# Reading a nanobody interface on FliS, mutation by mutation

An arginine stands beside a patch of leucines on the helices of FliS, a flagellar export chaperone from Microbacteriaceae, placing a positive charge next to a greasy surface. Our binder is a nanobody, numbered sequentially along its chain rather than by an antibody scheme.

Target sequence: MPTAAQTYRDNAILSASPSRLLTMLYDRLLLDLNTAKDALDAGDLAVADYRLTHAVDILSALAGSLRLDVWNAAESLLGLYIYVSNALIHCRVTRDVTLVIEAVALLEPLRQAWHQAADSLSAGTSWEVDAADDNSEVVAIA

Starting nanobody: QVQLVESGGGLVQPGRSLRLSCAASGYTIKFRVMAWYRQAPGKQRELVASIVLDDIIDYADSVKGRFTISRDNGKNTVYLQMNSLKPEDTAVYYCNVTFNDYWGQGTQVTVSS

The two are predicted to dock like this:
């Protein structure tokens, strides 16, 4: 898996403006997932289905934003987005909330990493080398 | 072949409105991050507005409340409604698929007395 620093360095799409857009997509994705979890726990299947579908749509937008021909980490992220999308689709059939819990666990560290990178770009800090000081955590798996 | 074609620019007086359109071909915009950028002479290109799906929308602080981004998936087109135009809105406006580095040719908007 690519390190957080490699992800931010290779992500020419994470310049000042696109980095805000990426964090907004992730924030909404995690909001949808957490709302779906609460809805499943409450038995509100209509809300759960809406939120799961919207989350899959956001994952489709994230997957379509990847630059597979330019960004060497993009294949690993694509694999993660496909894996999570399939899990959420399966959750609509099975109502197994643990699929949503796993999706949150996989995606939340990425959300934090994107916000950290966006903050570094705003501060004018070079993220190419130092953005991954102690945050070289494994943030994405296929 | 992906093409983004902007239209609707022009010369207008302060306080007036313009509506920009960006028609996409060779590319379906439904799941894409679509954006309007602008570049005034001697300045860096800046984000004006972005839209993902129908409900994830962001605006630059300088245009909030005056500009509205929207899209029509059936026409594969993104719009920028620009109301209460000011001279500082004068720029070339570009349509963009933000993460895929597709850009239109730009359309000039000039706001002057």
């Amino acid at each position: 898996m690519p390190t957080a620093a490699q992800t931010y360095r290779d992500n020419a799409i994470l310049s000042a403006s696109p980095s805000r857009l990426l964090t907004m997509l992730y924030d909404r994705l995690l909001l949808d997932l957490n709302t779906a979890k609460d809805a499943l726990d409450a038995g509100d299947l209509a809300v759960a289905d809406y939120r799961l579908t919207h989350a899959v749509d956001i994952l489709s937008a994230l997957a379509g934003s990847l630059r597979l021909d330019v960004w060497n980490a993009a294949e690993s992220l694509l694999g993660l987005y496909i894996y999570v999308s399939n899990a959420l689709i399966h959750c609509r059939v099975t109502r197994d909330v643990t699929l949503v819990i796993e999706a949150v666990a996989l995606l939340e560290p990425l959300r934090q990493a994107w916000h950290q990178a966006a903050d570094s770009l705003s501060a004018g800090t070079s993220w190419e080398v130092d953005a991954a000081d102690d945050n070289s955590e494994v943030v994405a798996i296929a | 072949q992906v093409q983004l074609v902007e239209s609707g620019g022009g010369l207008v007086q302060p306080g007036r409105s313009l509506r920009l359109s960006c028609a996409a071909s060779g590319y379906t915009i439904k799941f894409r991050v679509m954006a309007w950028y602008r570049q005034a002479p001697g300045k860096q290109r800046e984000l004006v507005a972005s839209i993902v799906l129908d409900d994830i929308i962001d605006y630059a602080d300088s245009v909030k409340g005056r500009f509205t981004i929207s899209r029509d998936n059936g026409k594969n087109t993104v719009y920028l409604q620009m109301n209460s135009l000011k001279p500082e809105d004068t720029a070339v406006y570009y349509c963009n698929v933000t993460f895929n580095d597709y850009w239109g040719q730009g359309t000039q908007v000039t706001v002057s007395s």

Every structure and binding outcome here is a computed prediction, not a measurement. Each variant is built on the running best and compared with it.

## N100F

Problem: What happens when an asparagine in the binder's CDR3 loop becomes phenylalanine?

Solution: Computed binding is about unchanged, so the starting design stays. Binder N100 hydrogen-bonds to the backbone of target G64, whereas the ring rests against target S65 and R67. Binder F99 also loses target L21. Gains and losses may cancel.

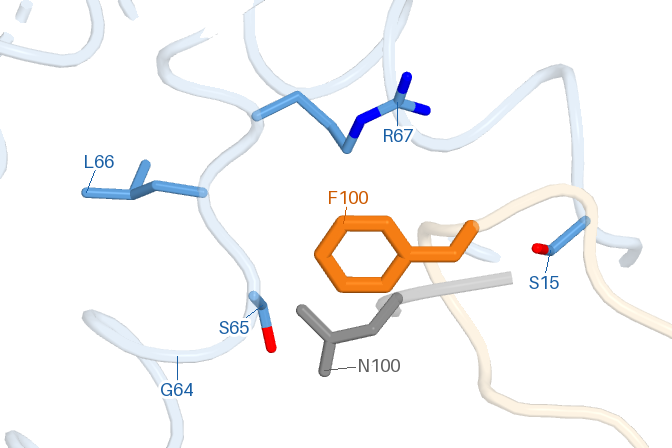
N100F near target G64, S65 and R67, with the old side chain gray, the new one orange and target residues blue. These views use one predicted model apiece and draw its polar contacts as dashes; only those that persist from model to model count as bonds in the text.

## I56R

Problem: How does arginine fare in place of an isoleucine in the binder's CDR2?

Solution: The variant is predicted to bind far more weakly and is dropped. Binder I56 nestles among target L25, R28 and I58. The variant cannot be placed reliably, but a positive charge would plausibly suit neither the greasy residues nor R28.

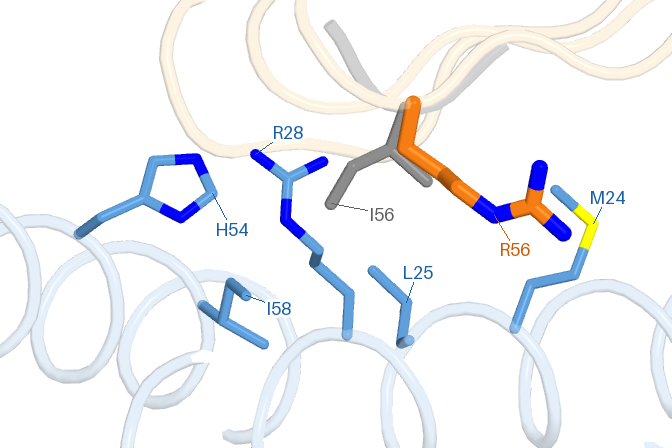
I56R laid onto the earlier design's pose, near target L25, R28 and I58.

## L53G

Problem: What follows from removing a leucine side chain from CDR2?

Solution: Computed binding goes down sharply, and the leucine stays. Binder L53 lies against target D57. Glycine probably gives up that contact and loosens the loop, though its pose is uncertain.

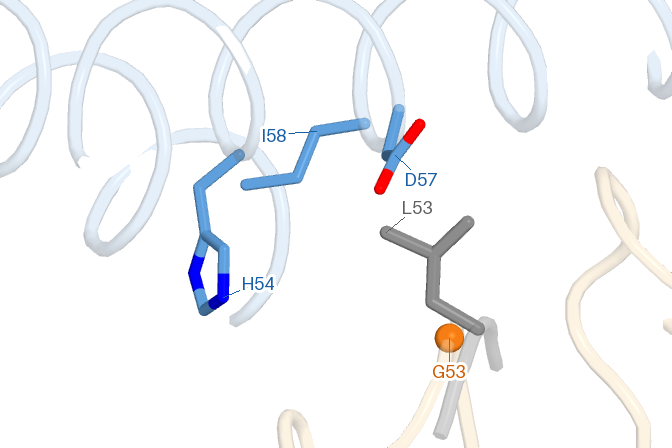
L53G near target H54, D57 and I58.

## I56E

Problem: What does a negative charge do at binder position 56?

Solution: It is predicted to destabilize the complex greatly and is rejected, with no dependable pose. Glutamate could in principle pair with target R28, but it sacrifices the isoleucine's nonpolar contact with target L25 and I58. Neither charge appears to suit this spot.

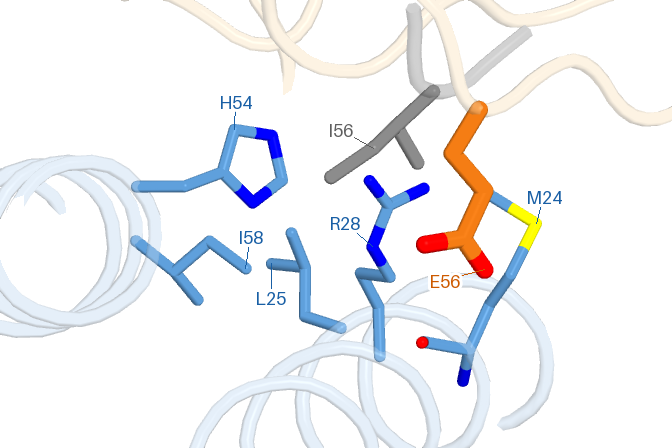
I56E near target L25, R28 and I58.

## V52L and N100T

Problem: What if a CDR2 valine grows to leucine while binder N100 becomes threonine?

Solution: The pair is predicted to weaken binding and is set aside. Binder V52 touches target L25, and leucine may crowd it, while threonine may lose the hydrogen bond to target G64. The pose is uncertain, and either mutation could be responsible.

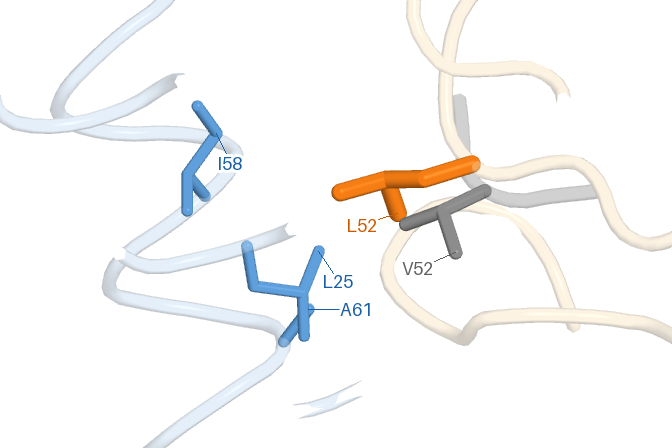
V52L near target L25, I58 and A61.

## I56H and N100H

Problem: How do histidines fare at binder positions 56 and 100?

Solution: Computed binding falls steeply, and the variant is discarded. No reliable pose shows what replaces the contacts of binder I56 and N100. Given the earlier results, a polar ring beside target L25 and I58 is the likelier culprit, though this pair cannot prove it.

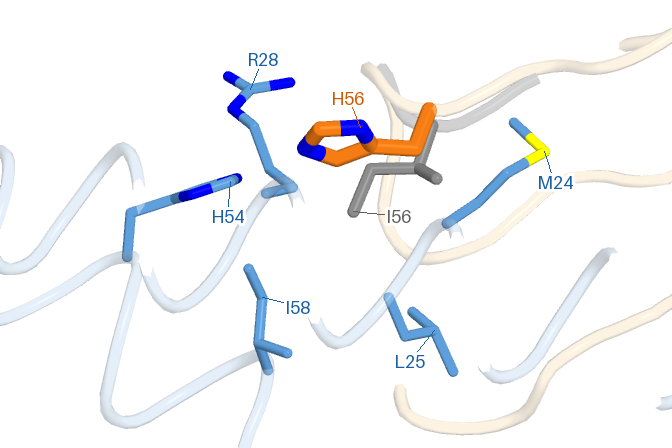
I56H laid onto the earlier design's pose, near target L25, R28 and I58.

## L53K and F99M

Problem: What comes of lysine in CDR2 together with methionine in CDR3?

Solution: Much weaker binding is predicted, so neither is kept. Lysine might have paired with target D57, but the model finds no convincing arrangement. Binder F99 covers target P18, L21, L22 and S65, a surface that flexible methionine may fill less well. The effects cannot be separated.

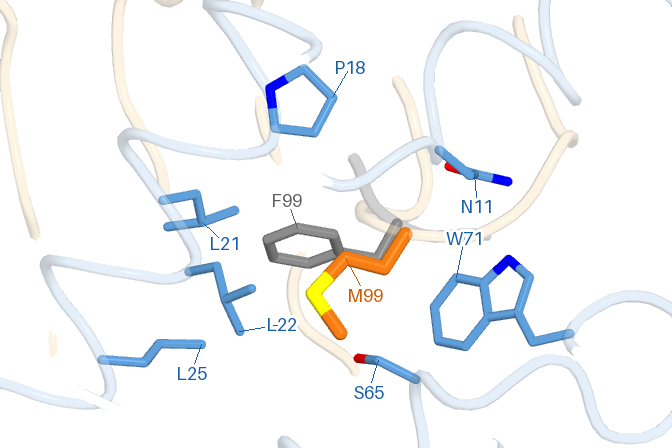
F99M near target P18, L21, L22 and S65.

## S50L and I56Y

Problem: What happens when two of the binder's CDR2 side chains get bigger?

Solution: They are predicted to destabilize the complex severely and are dropped. Small binder S50 touches target L21, and binder I56 sits among target L25, R28 and I58. Either replacement might overfill its space, but the pose is too doubtful to tell.

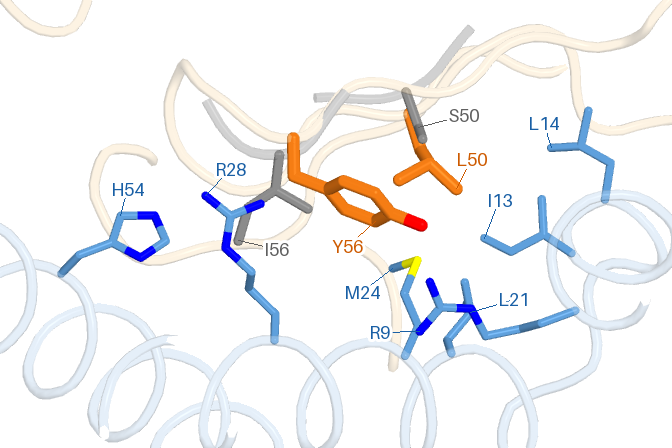
I56Y and S50L near target L21, M24, R28 and H54.

## D55W

Problem: What is the effect of trading a CDR2 aspartate for tryptophan?

Solution: Computed binding drops a long way, and the aspartate stays. Binder D55 makes a salt bridge with target R28 and a hydrogen bond with target H54. Tryptophan has no charge to pair with arginine, which probably explains the loss, although its placement is uncertain.

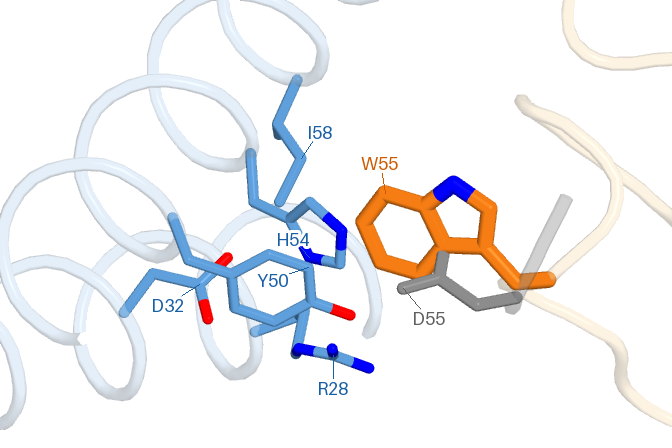
D55W near target R28, Y50 and H54.

## R32Q

Problem: What if an arginine in the binder's CDR1 becomes glutamine?

Solution: The variant is predicted to bind more tightly and becomes the running best. Binder R32 hydrogen-bonds to the backbone of target G64, whereas glutamine only grazes that residue, and binder F99 loses target L21. These contacts do not explain the gain. Shedding a positive charge in the neighborhood of target R67 may help.

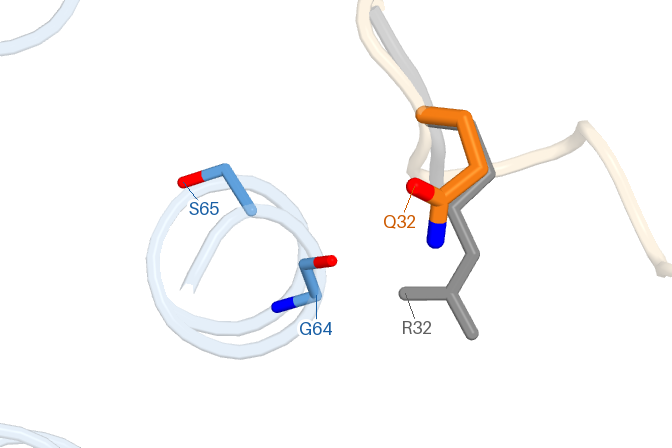
R32Q near target G64 and S65.

## F99L and N100D

Problem: With Q32 in place, how do leucine and aspartate fare in CDR3?

Solution: Together they are predicted to weaken binding greatly, and both are rejected. The pose is unreliable. Leucine offers less surface than binder F99 to target P18 and S65, and aspartate cannot donate the side-chain hydrogen bond that binder N100 can offer target G64. Either could matter.

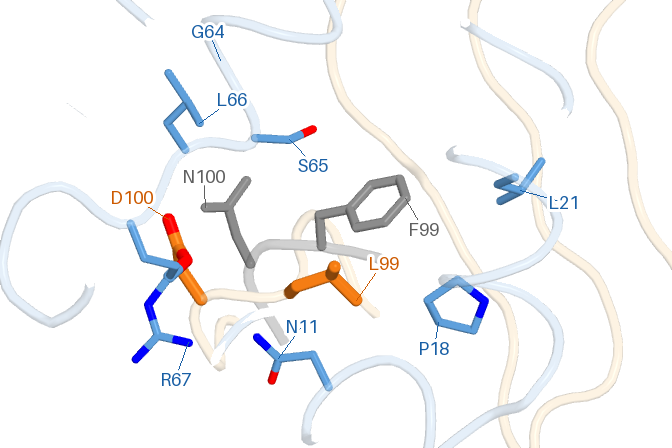
F99L and N100D near target P18, G64, S65 and R67.

## V33I and N100H

Problem: What happens when a CDR1 valine becomes isoleucine and binder N100 becomes histidine?

Solution: Computed binding goes up, and both mutations enter the running best. Binder I33 touches target L21 as valine did, though binder S50 no longer does. Binder H100 keeps the hydrogen bond to target G64 and also leans on target R67, to which binder F99 gains a backbone hydrogen bond. Histidine seems to combine asparagine's bonding with a ring's contact, but the credit belongs to the pair.

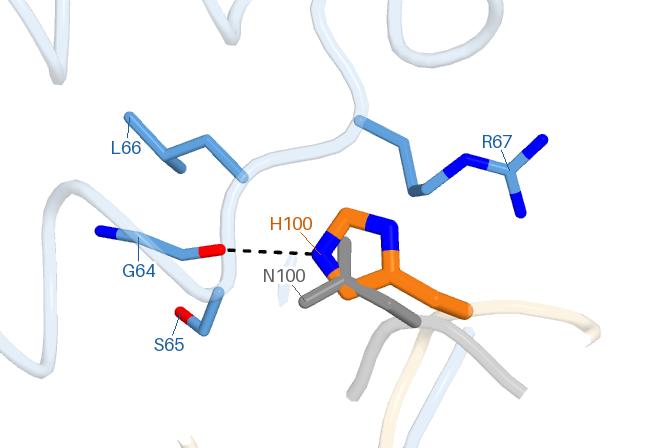
N100H near target G64, S65 and R67.

## F31V and L53N

Problem: What follows from a smaller residue in CDR1 and a polar one in CDR2?

Solution: The variant is predicted to bind much more weakly and is discarded. Binder F31 meets target D57 and S60, while binder L53 now meets target D57 and I58. Both mutations remove nonpolar surface from this helix, a plausible cause, although no trustworthy pose emerges.

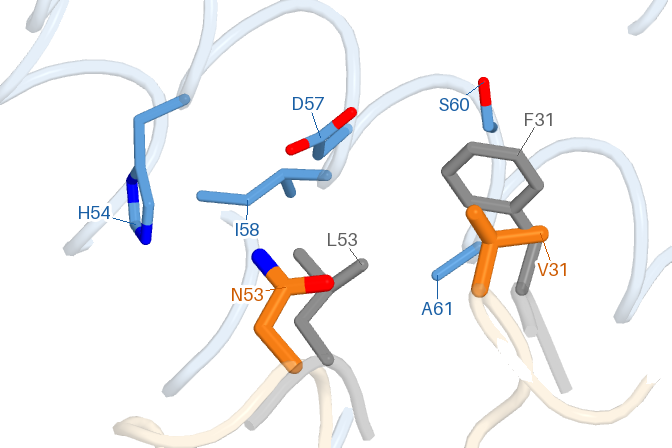
L53N and F31V near target D57, I58 and S60.

## L53F

Problem: How does an aromatic ring fare at binder position 53?

Solution: Computed binding goes far down, so leucine remains. Phenylalanine still touches target D57 and I58, and binder I33 even gains target L25, so the contacts do not account for the loss. Taken with L53G, this suggests that leucine's particular size and shape matter.

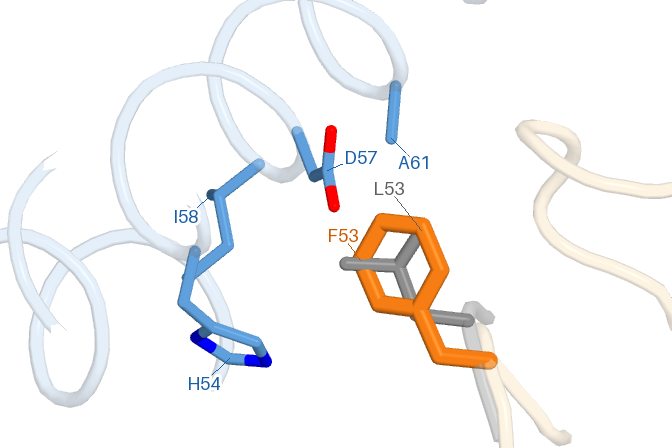
L53F near target H54, D57 and I58.

## F31L and F99W

Problem: What if one binder phenylalanine shrinks to leucine and another grows to tryptophan?

Solution: This is predicted to destabilize the complex and is not kept. Binder L31 retains target D57 but loses S60. Binder W99 holds target P18, S65 and the backbone bond to R67, yet gives up N11, L22 and W71. Binder I56 also loses target M24. The thinner interface may reflect either mutation.

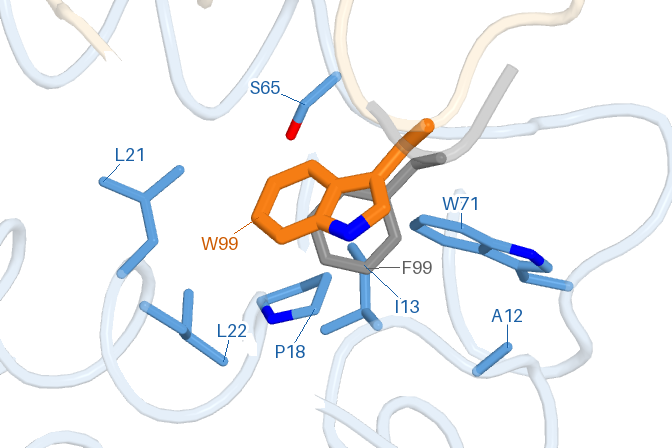
F99W near target P18, L22, S65 and W71.

## D54P

Problem: What does proline do in place of another CDR2 aspartate?

Solution: Computed binding holds about level, and the running best stands. Neither residue touches the target steadily, but other contacts shift. Binder Q32 settles against target G64 and binder D55 gains a backbone hydrogen bond to target R28. Meanwhile binder L53 loses target I58, and binder I56 and D58 lose target M24, perhaps evening things out.

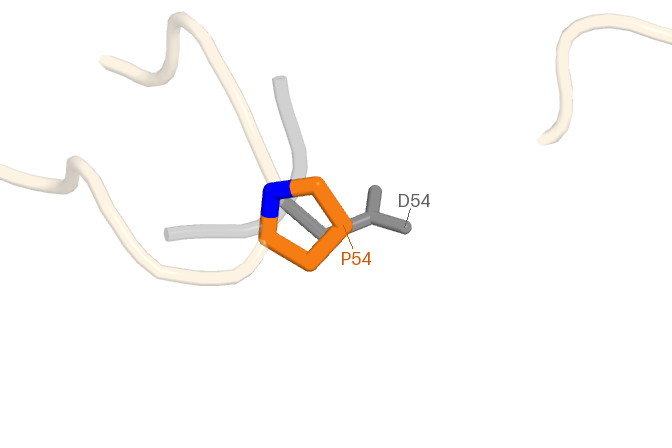
D54P, with no target residue close enough to be drawn.

## V52A and D54P

Problem: What happens when that proline is combined with alanine at binder position 52?

Solution: The pair is predicted to strengthen binding and becomes the running best. Binder A52 still touches target L25, and P54 again makes no steady contact. Binder Q32 gains target G64, while binder F31 loses target D57. Since proline alone changes little, alanine appears to make the difference, at least alongside it. A smaller side chain may let the loop seat better.

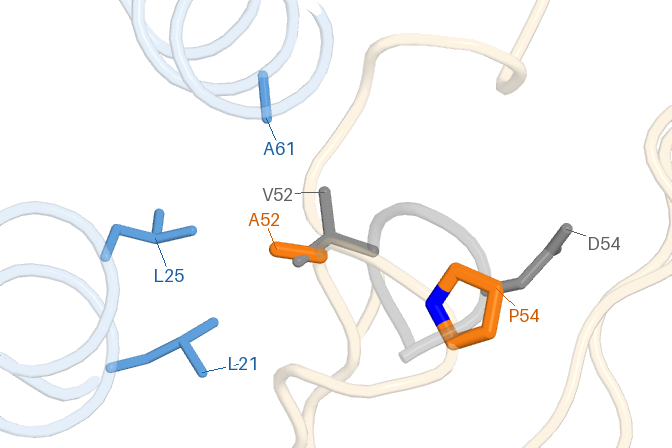
V52A and D54P, with target L21, L25 and A61.

## What this target wants

The best design overall carries R32Q, V33I, V52A, D54P and N100H. It is predicted to bind far more tightly than the starting nanobody, and its interface is modelled with confidence.

Final nanobody: QVQLVESGGGLVQPGRSLRLSCAASGYTIKFQIMAWYRQAPGKQRELVASIALPDIIDYADSVKGRFTISRDNGKNTVYLQMNSLKPEDTAVYYCNVTFHDYWGQGTQVTVSS

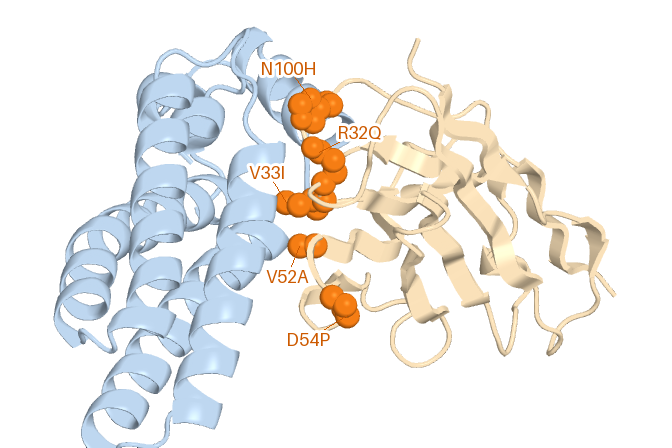
The final complex, with the target pale blue, the binder pale orange and side chains that differ from the start as orange spheres.

The predictions favor a closely fitted nonpolar center in CDR2: binder I56 against target L25, R28 and I58, binder L53 against target H54, D57 and I58, and a small binder A52 beside target L25. Acidic residues flank it, with binder D55 pairing with target R28 and H54, and binder D58, never varied here, pairing with target R20.

In CDR3, they favor phenylalanine at binder position 99, against target L22, S65, W71 and V139, and histidine at 100, bonding to target G64 and touching R67. In CDR1, they favor neutral glutamine over arginine at 32, with binder F31 on target S60 and binder I33 on target L21. Support for positions 31, 33 and 99, and for histidine at 100, comes only from paired mutations. Binder position 54 tolerates proline.

The predictions argue against charge at binder position 56, glycine or phenylalanine at 53, and tryptophan in place of the acid at 55. On this surface, a larger side chain or an extra contact is no guarantee of tighter computed binding.